# Designing a minibinder for diadenosine hexaphosphate hydrolase

Target, diadenosine hexaphosphate hydrolase: MSMSLYYKKIREKLGHELIFMPSVAAVIKNEQEDILFQYPGGEYWSLPAGAIEPGETPEEAVVREVWEETGLKVQVKKQKGVFGGEEYRHTYPNGDQVEYIVVVFECEITSGKLKSIDGESLKLQYFSLSEKPPLALPYPDKIFL

Starting minibinder: MFFLFYYLYFYGDNEAFNRLFKLYQYLAERAEDPEELKRYYDIFMAAATLIAAEEERRRRAAQ

Computed backbone of the complex, before any changes:
């Protein structure tokens, strides 16, 4: 998918100042009810997630992001909540400030094979809820139930 | 992945960044343990930050 000029234009105009980034994340469960997470190699794991592009519904965005990041085709089963606020704010190393507003969806796999992103790089792994890895954003546990 | 993909959303039309990201993906796919992956991630983030700063200077100079 081509990158949105909208986000680039906003950052160019505002420099490092805080922007809001409307976003989506997916809770995807396997047959054992374990939850899919990604690991890029930093301190934290994450749900499959990304920014909503101009013109997309939140549901369209989460389906696209899941496909791009995991190779799974999903459909939205239900919305688990909308999250934001200061705990969803991050300052990147270059000084850019972003505050995420995240619509979390539970998604059902319809097809596709989970891509092993050469395992160790963008590792995709299911965890039971009791063994949930540390996450960068403080989603309440209820999104996983 | 918000944090890793942040620079792609805002700086991804920079050729040096795109080459760096492809190298990161290649190395990360072949990392054999979490410590090796963490080293690649840290190097990527540091280099990406420098490229983002250079792109900012270039964009300001063009205005």
């Amino acid at each position: 998918m081509s990158m949105s000029l909208y986000y680039k234009k906003i950052r160019e105009k505002l420099g490092h100042e805080l922007i809001f980034m409307p976003s989506v994340a997916a809770v995807i469960k396997n047959e054992q009810e374990d939850i899919l997470f990604q690991y890029p190699g930093g301190e934290y794991w994450s749900l499959p997630a990304g920014a909503i592009e101009p013109g997309e519904t939140p549901e369209e965005a989460v389906v696209r992001e899941v496909w791009e990041e995991t190779g799974l085709k999903v459909q939205v089963k239900k919305q688990k909540g909308v999250f934001g606020g200061e705990e969803y704010r991050h300052t990147y190393p270059n000084g850019d400030q972003v505050e995420y507003i995240v619509v979390v969806f539970e998604c059902e796999i319809t097809s596709g094979k989970l891509k092993s992103i050469d395992g160790e790089s963008l590792k995709l792994q299911y965890f039971s809820l009791s063994e949930k890895p540390p996450l960068a954003l403080p989603y309440p546990d209820k999104i996983f139930l | 992945m918000f944090f890793l993909f942040y620079y792609l959303y805002f700086y991804g039309d920079n050729e040096a960044f795109n080459r760096l990201f492809k190298l990161y993906q290649y190395l990360a796919e072949r990392a054999e343990d979490p410590e090796e992956l963490k080293r690649y991630y840290d190097i990527f983030m540091a280099a990406a930050t420098l490229i983002a700063a250079e792109e900012e200077r270039r964009r300001r100079a063009a205005q």

All structures and binding effects described here were computed, not measured.

## Around the target's N94 loop and E120

Trial 1 made the mutation Y7→E in the binder's first helix and gave a poorer predicted binder. Tyrosine had rested against target N94 and hydrogen-bonded to its backbone. With glutamate, which probably could not reproduce the ring's packing and reach, no reliable complex emerged. The starting design remained the baseline.

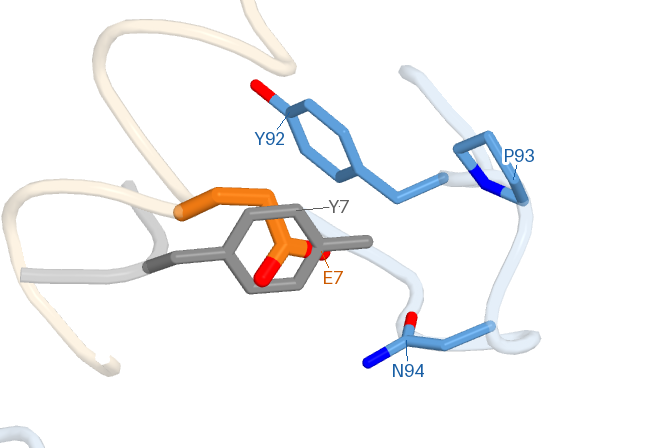
Y7→E near target Y92, P93 and N94, with the old side chain gray, the new one orange and target residues blue. The close-ups each come from a single predicted structure, whose polar contacts are dashed; only those that persist from model to model count as bonds in the text.

In trial 2, A53→L in the binder's third helix was computed to be favorable. Alanine had made no lasting contact, whereas the longer leucine reached target N94, plausibly burying more of that loop. Binder M1, F5 and L8 also gained contacts with target Y100, Q38 and E120, respectively, while binder F10 left target I19. This became the baseline.

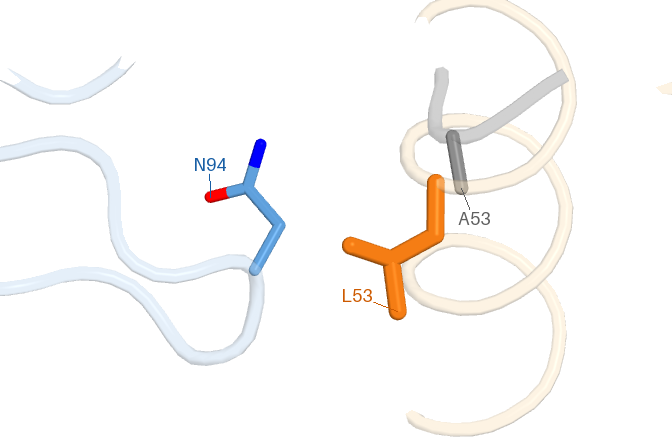
A53→L beside target N94.

Trial 3, L8→M in the first helix, scored level with the baseline. Both nonpolar side chains lay against target E120, and leucine was kept.

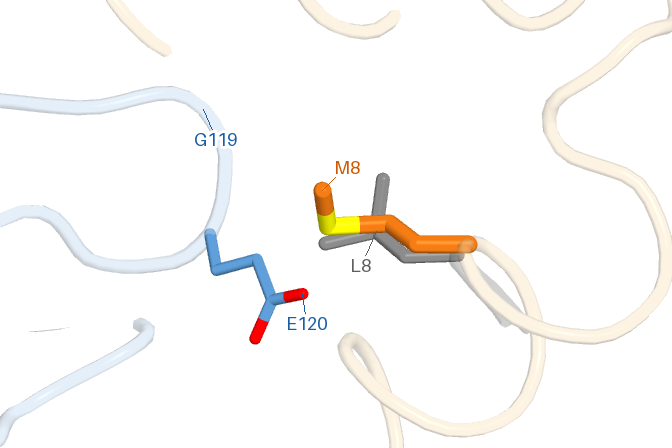
L8→M near target G119 and E120.

## The binder's N-terminus and target Y92

Trial 4 combined M1→F in the N-terminal loop with Y11→N in the first helix and scored far below the baseline. Binder M1 had touched target G50 and Y100 and made backbone hydrogen bonds to Y92 and Y100, while binder Y11 had hydrogen-bonded to target N94 and D96. The variant could not be placed reliably, and this trial could not apportion the loss.

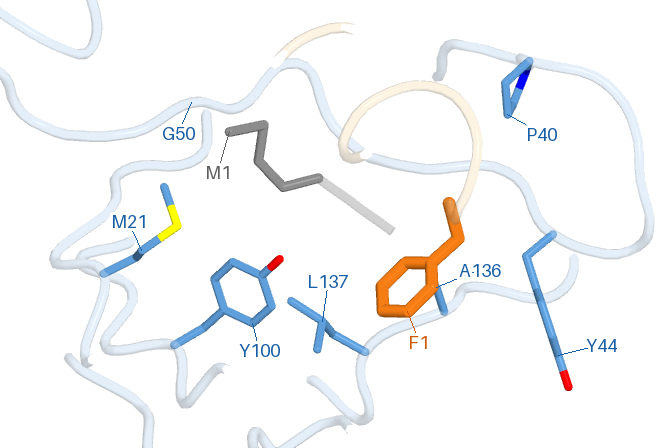
M1→F overlaid on the earlier pose, near target G50, Y100 and L137.

Trial 5 paired F2→W in the same loop with E56→P in the third helix and was computed to be neutral. Of the target residues phenylalanine had touched (H90, Y100, A136 and L137), tryptophan kept only A136, and binder M1 lost target G50 and Y100. Proline removed a hydrogen bond to target H16, but also a negative charge near target D96, so costs and benefits may have cancelled. Neither mutation was retained.

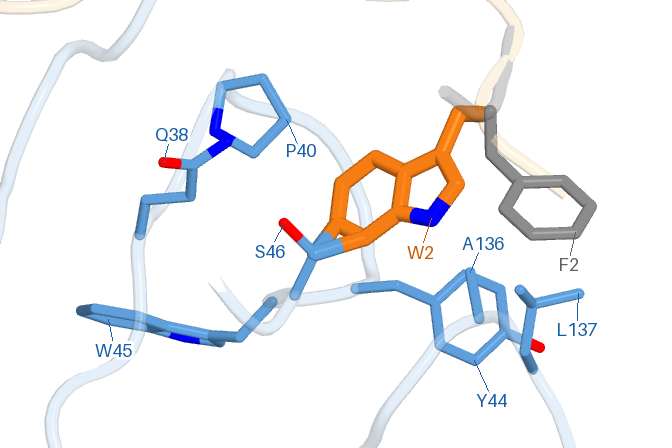
F2→W near target P40, Y44, A136 and L137.

In trial 6, F3→Y at the start of the first helix left predicted binding about the same. Tyrosine kept target H90 and added Y92, but binder F2 lost target H90 and L137, suggesting an even trade. The baseline stood.

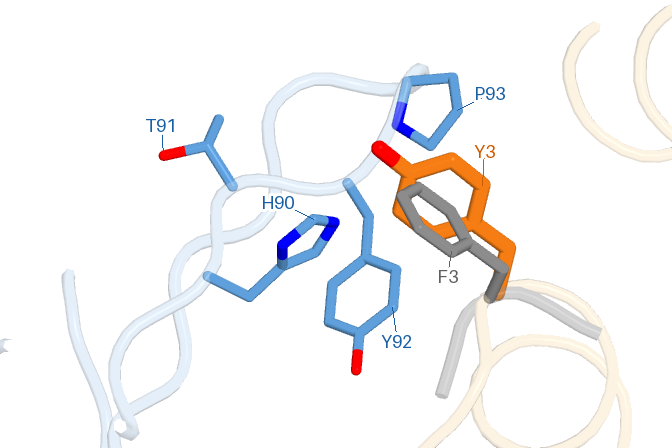
F3→Y beside target H90 and Y92.

Trial 7, F3→V, also scored alongside the baseline and was not adopted. Valine exchanged target H90 for Y92 and P93, while binder M1, F2 and A52 lost target G50, Y100 and N94, respectively. An aromatic ring appeared unnecessary here.

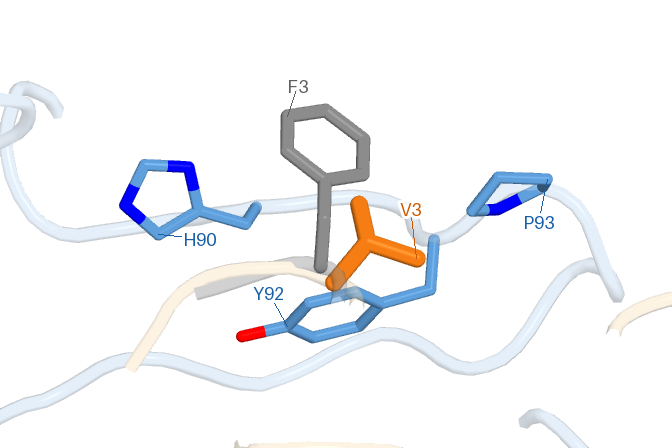
F3→V near target H90, Y92 and P93.

Trial 8 joined F3→P with L37→I in the third helix, and the pair was predicted to stabilize the complex. Proline met target Y92 in place of H90, and isoleucine only grazed target Y39, G41, G42 and L122, whereas leucine had packed against Y39. Binder F2 moved from target H90 and Y100 to P40 and Y44, and binder M1 lost target G50. Proline often suits the start of a helix, but neither mutation could be credited alone. Both entered the baseline.

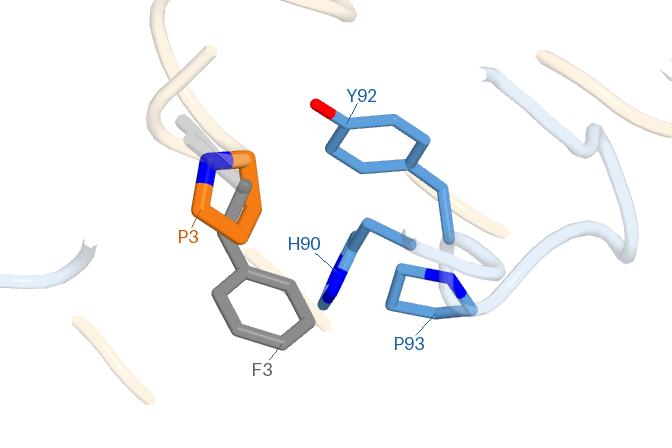
F3→P near target H90, Y92 and P93.

Trial 9, M1→Y, produced a much poorer predicted binder. Methionine had rested on target Y100, with backbone hydrogen bonds to Y92 and Y100. The variant had no dependable placement, perhaps because a rigid ring could not fit as the flexible chain had.

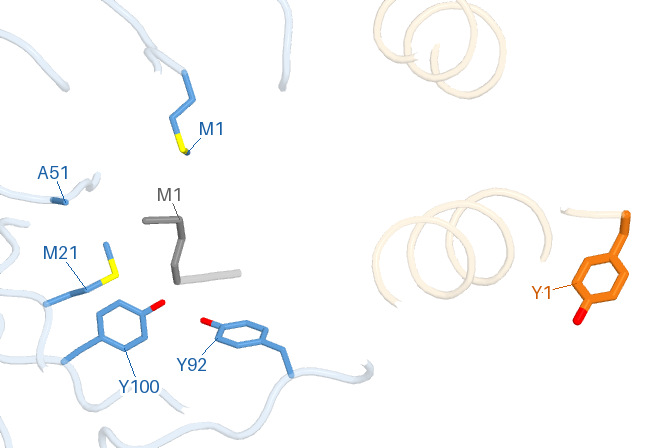
M1→Y overlaid on the earlier pose, near target M21, Y92 and Y100.

In trial 10, P3→R was computed to make little difference. Arginine still lay against target Y92, presumably through its hydrocarbon stem, and binder F2 gained target S46. Proline stayed, although its rigidity seemed dispensable.

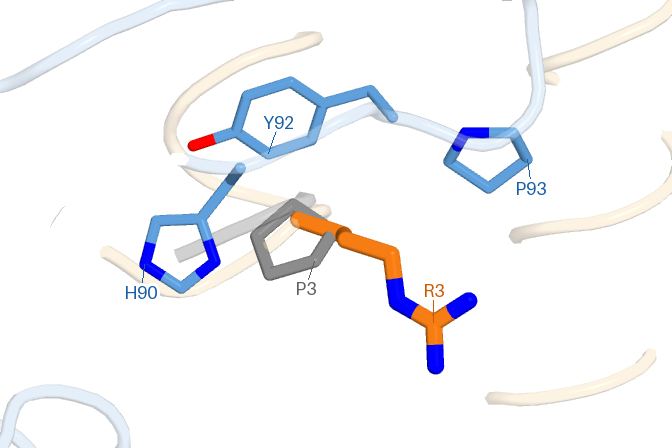
P3→R beside target H90, Y92 and P93.

Trial 11 introduced M1→D and Y7→I, which together were computed to be strongly unfavorable. No credible complex remained to preserve the contacts of binder M1 with target Y92 and Y100, or of binder Y7 with target N94. Aspartate brought charge to a packing position and isoleucine lacked a hydroxyl, so either could have contributed.

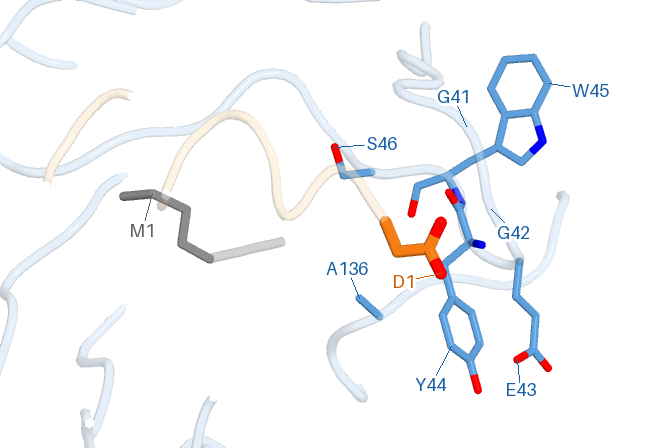
M1→D overlaid on the earlier pose, near target Y44, W45 and S46.

## The first helix against target M21 and D96

Trial 12, Y9→V, scored below the baseline. Tyrosine had spanned target Y7, M21 and A51 and hydrogen-bonded to E53. Valine merely brushed target S2 and K8, and was probably too short to fill the site. Binder F5 also lost target Q38, and a new contact between binder F2 and target S46 did not compensate.

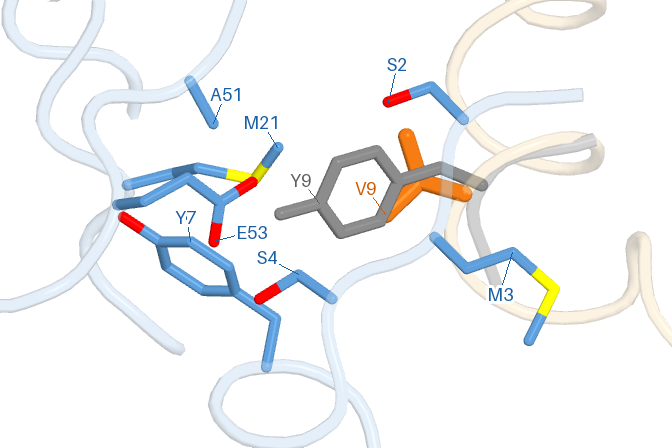
Y9→V near target Y7, M21, A51 and E53.

In trial 13, Y11→N alone was predicted to destabilize the complex severely. Tyrosine had hydrogen-bonded to target N94 and D96, and the variant found no convincing arrangement. Asparagine can also form hydrogen bonds, but likely lacked the reach. This mutation might therefore have sufficed to explain trial 4.

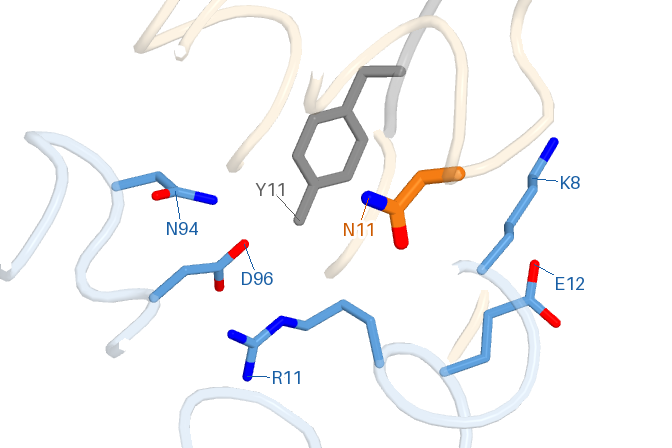
Y11→N overlaid on the earlier pose, near target R11, N94 and D96.

## The entry to the first helix, by target Y92 and P40

Trial 14, P3→A, scored far below the baseline. Proline had leaned on target Y92, and the alanine variant could not be positioned with confidence. Because phenylalanine, tyrosine, valine and arginine had all been tolerated, a lone methyl group may have offered too little packing surface.

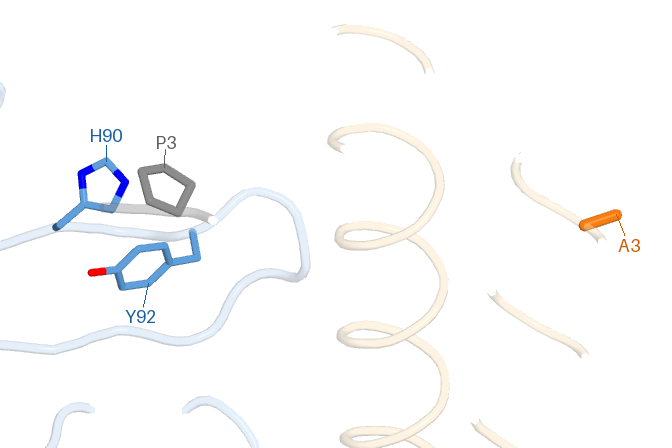
P3→A overlaid on the earlier pose, beside target H90 and Y92.

Trial 15, F2→P, gave a better predicted binder and became the baseline. Proline kept target P40 and traded Y44 for S46 and A136. Binder D13 gained target M3, although binder M1 lost its backbone hydrogen bond to target Y100. The compact ring may have fitted this surface more closely while stiffening the loop.

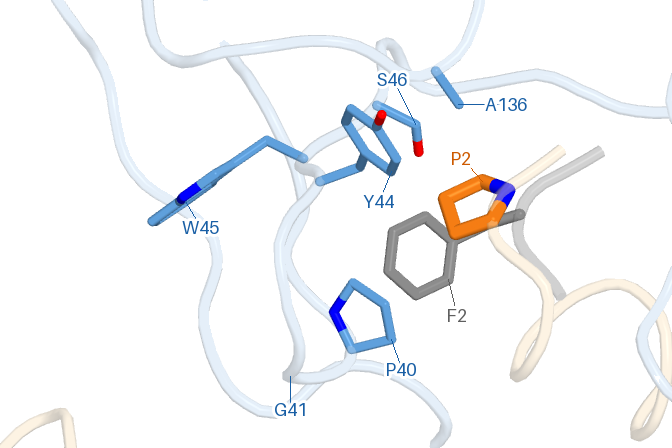
F2→P near target P40, Y44, S46 and A136.

## The target helix around R11

In trial 16, F10→D in the first helix was computed to be highly unfavorable. Phenylalanine had covered target Y7, K8, R11 and M21. Aspartate retained only R11 and sat near the similarly charged target D96. Hydrogen bonds from binder Y9 and Y11 to target E53 and D96, respectively, disappeared, though contacts formed with target A51 and G119. Despite its lysine and arginine, this patch appeared to prefer nonpolar bulk to an acid.

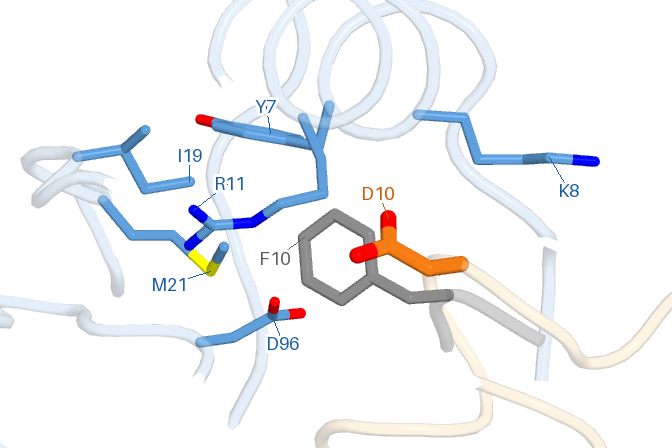
F10→D near target Y7, K8, R11, M21 and D96.

## The N-terminal residue and target Y100

Trial 17, M1→L, was predicted to destabilize the complex greatly. Methionine had lain against target Y100, its backbone hydrogen-bonded to target Y92. Leucine gave no trustworthy complex despite similar size and hydrophobicity, suggesting that an unbranched shape mattered.

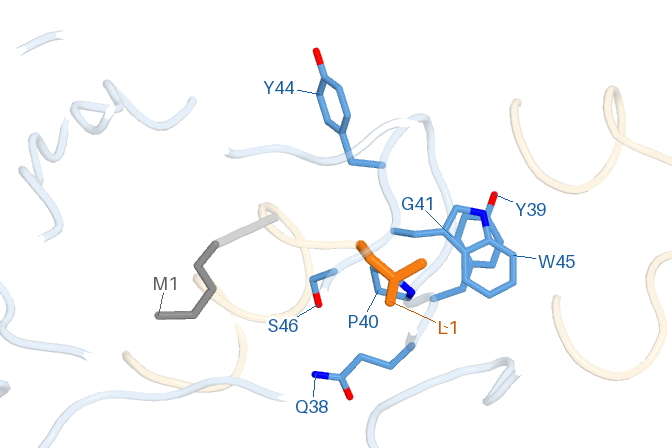
M1→L overlaid on the earlier pose, near target Q38, P40 and Y44.

Trial 18, M1→A, likewise scored far below the baseline, with no reliable placement. Alanine could in principle keep the backbone hydrogen bond to target Y92, so the result pointed to a need for methionine's reach toward target Y100.

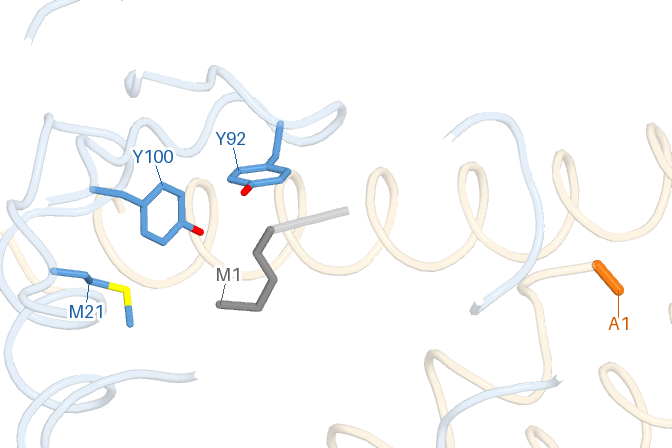
M1→A overlaid on the earlier pose, near target M21, Y92 and Y100.

## The whole interface

The best design, from trial 15, carried F2→P, F3→P, L37→I and A53→L. It was a far better predicted binder than the starting design, with a confidently modelled interface.

Final sequence: MPPLFYYLYFYGDNEAFNRLFKLYQYLAERAEDPEEIKRYYDIFMAAATLIALEEERRRRAAQ

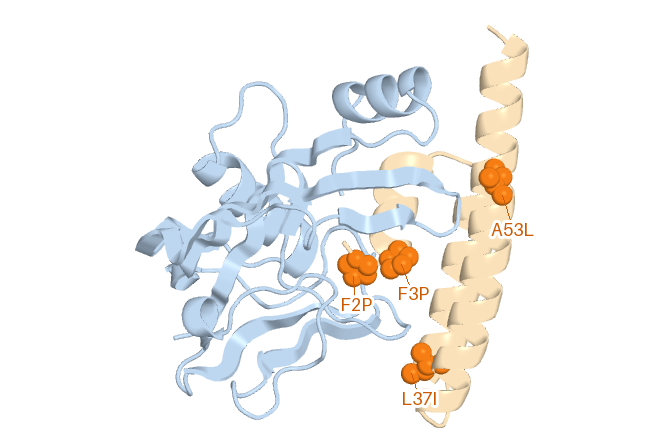
The final complex, with the target pale blue, the binder pale orange and side chains that differ from the start as orange spheres.

The predictions favored an interface carried by the binder's N-terminus and first helix: flexible methionine at position 1 against target Y100, compact proline at 2 by target P40, and something larger than alanine at 3 by target Y92. They favored tyrosines at 7, 9 and 11, long enough to hydrogen-bond to target N94, E53 and D96, and a nonpolar ring at 10. In the third helix, leucine at 53 added packing against target N94. Binder F5 and Y6 also made broad contacts but were never varied.

The predictions argued against replacing binder M1, shortening the tyrosines at 7, 9 and 11, reducing position 3 to alanine, or putting an acid at position 10, close to target D96.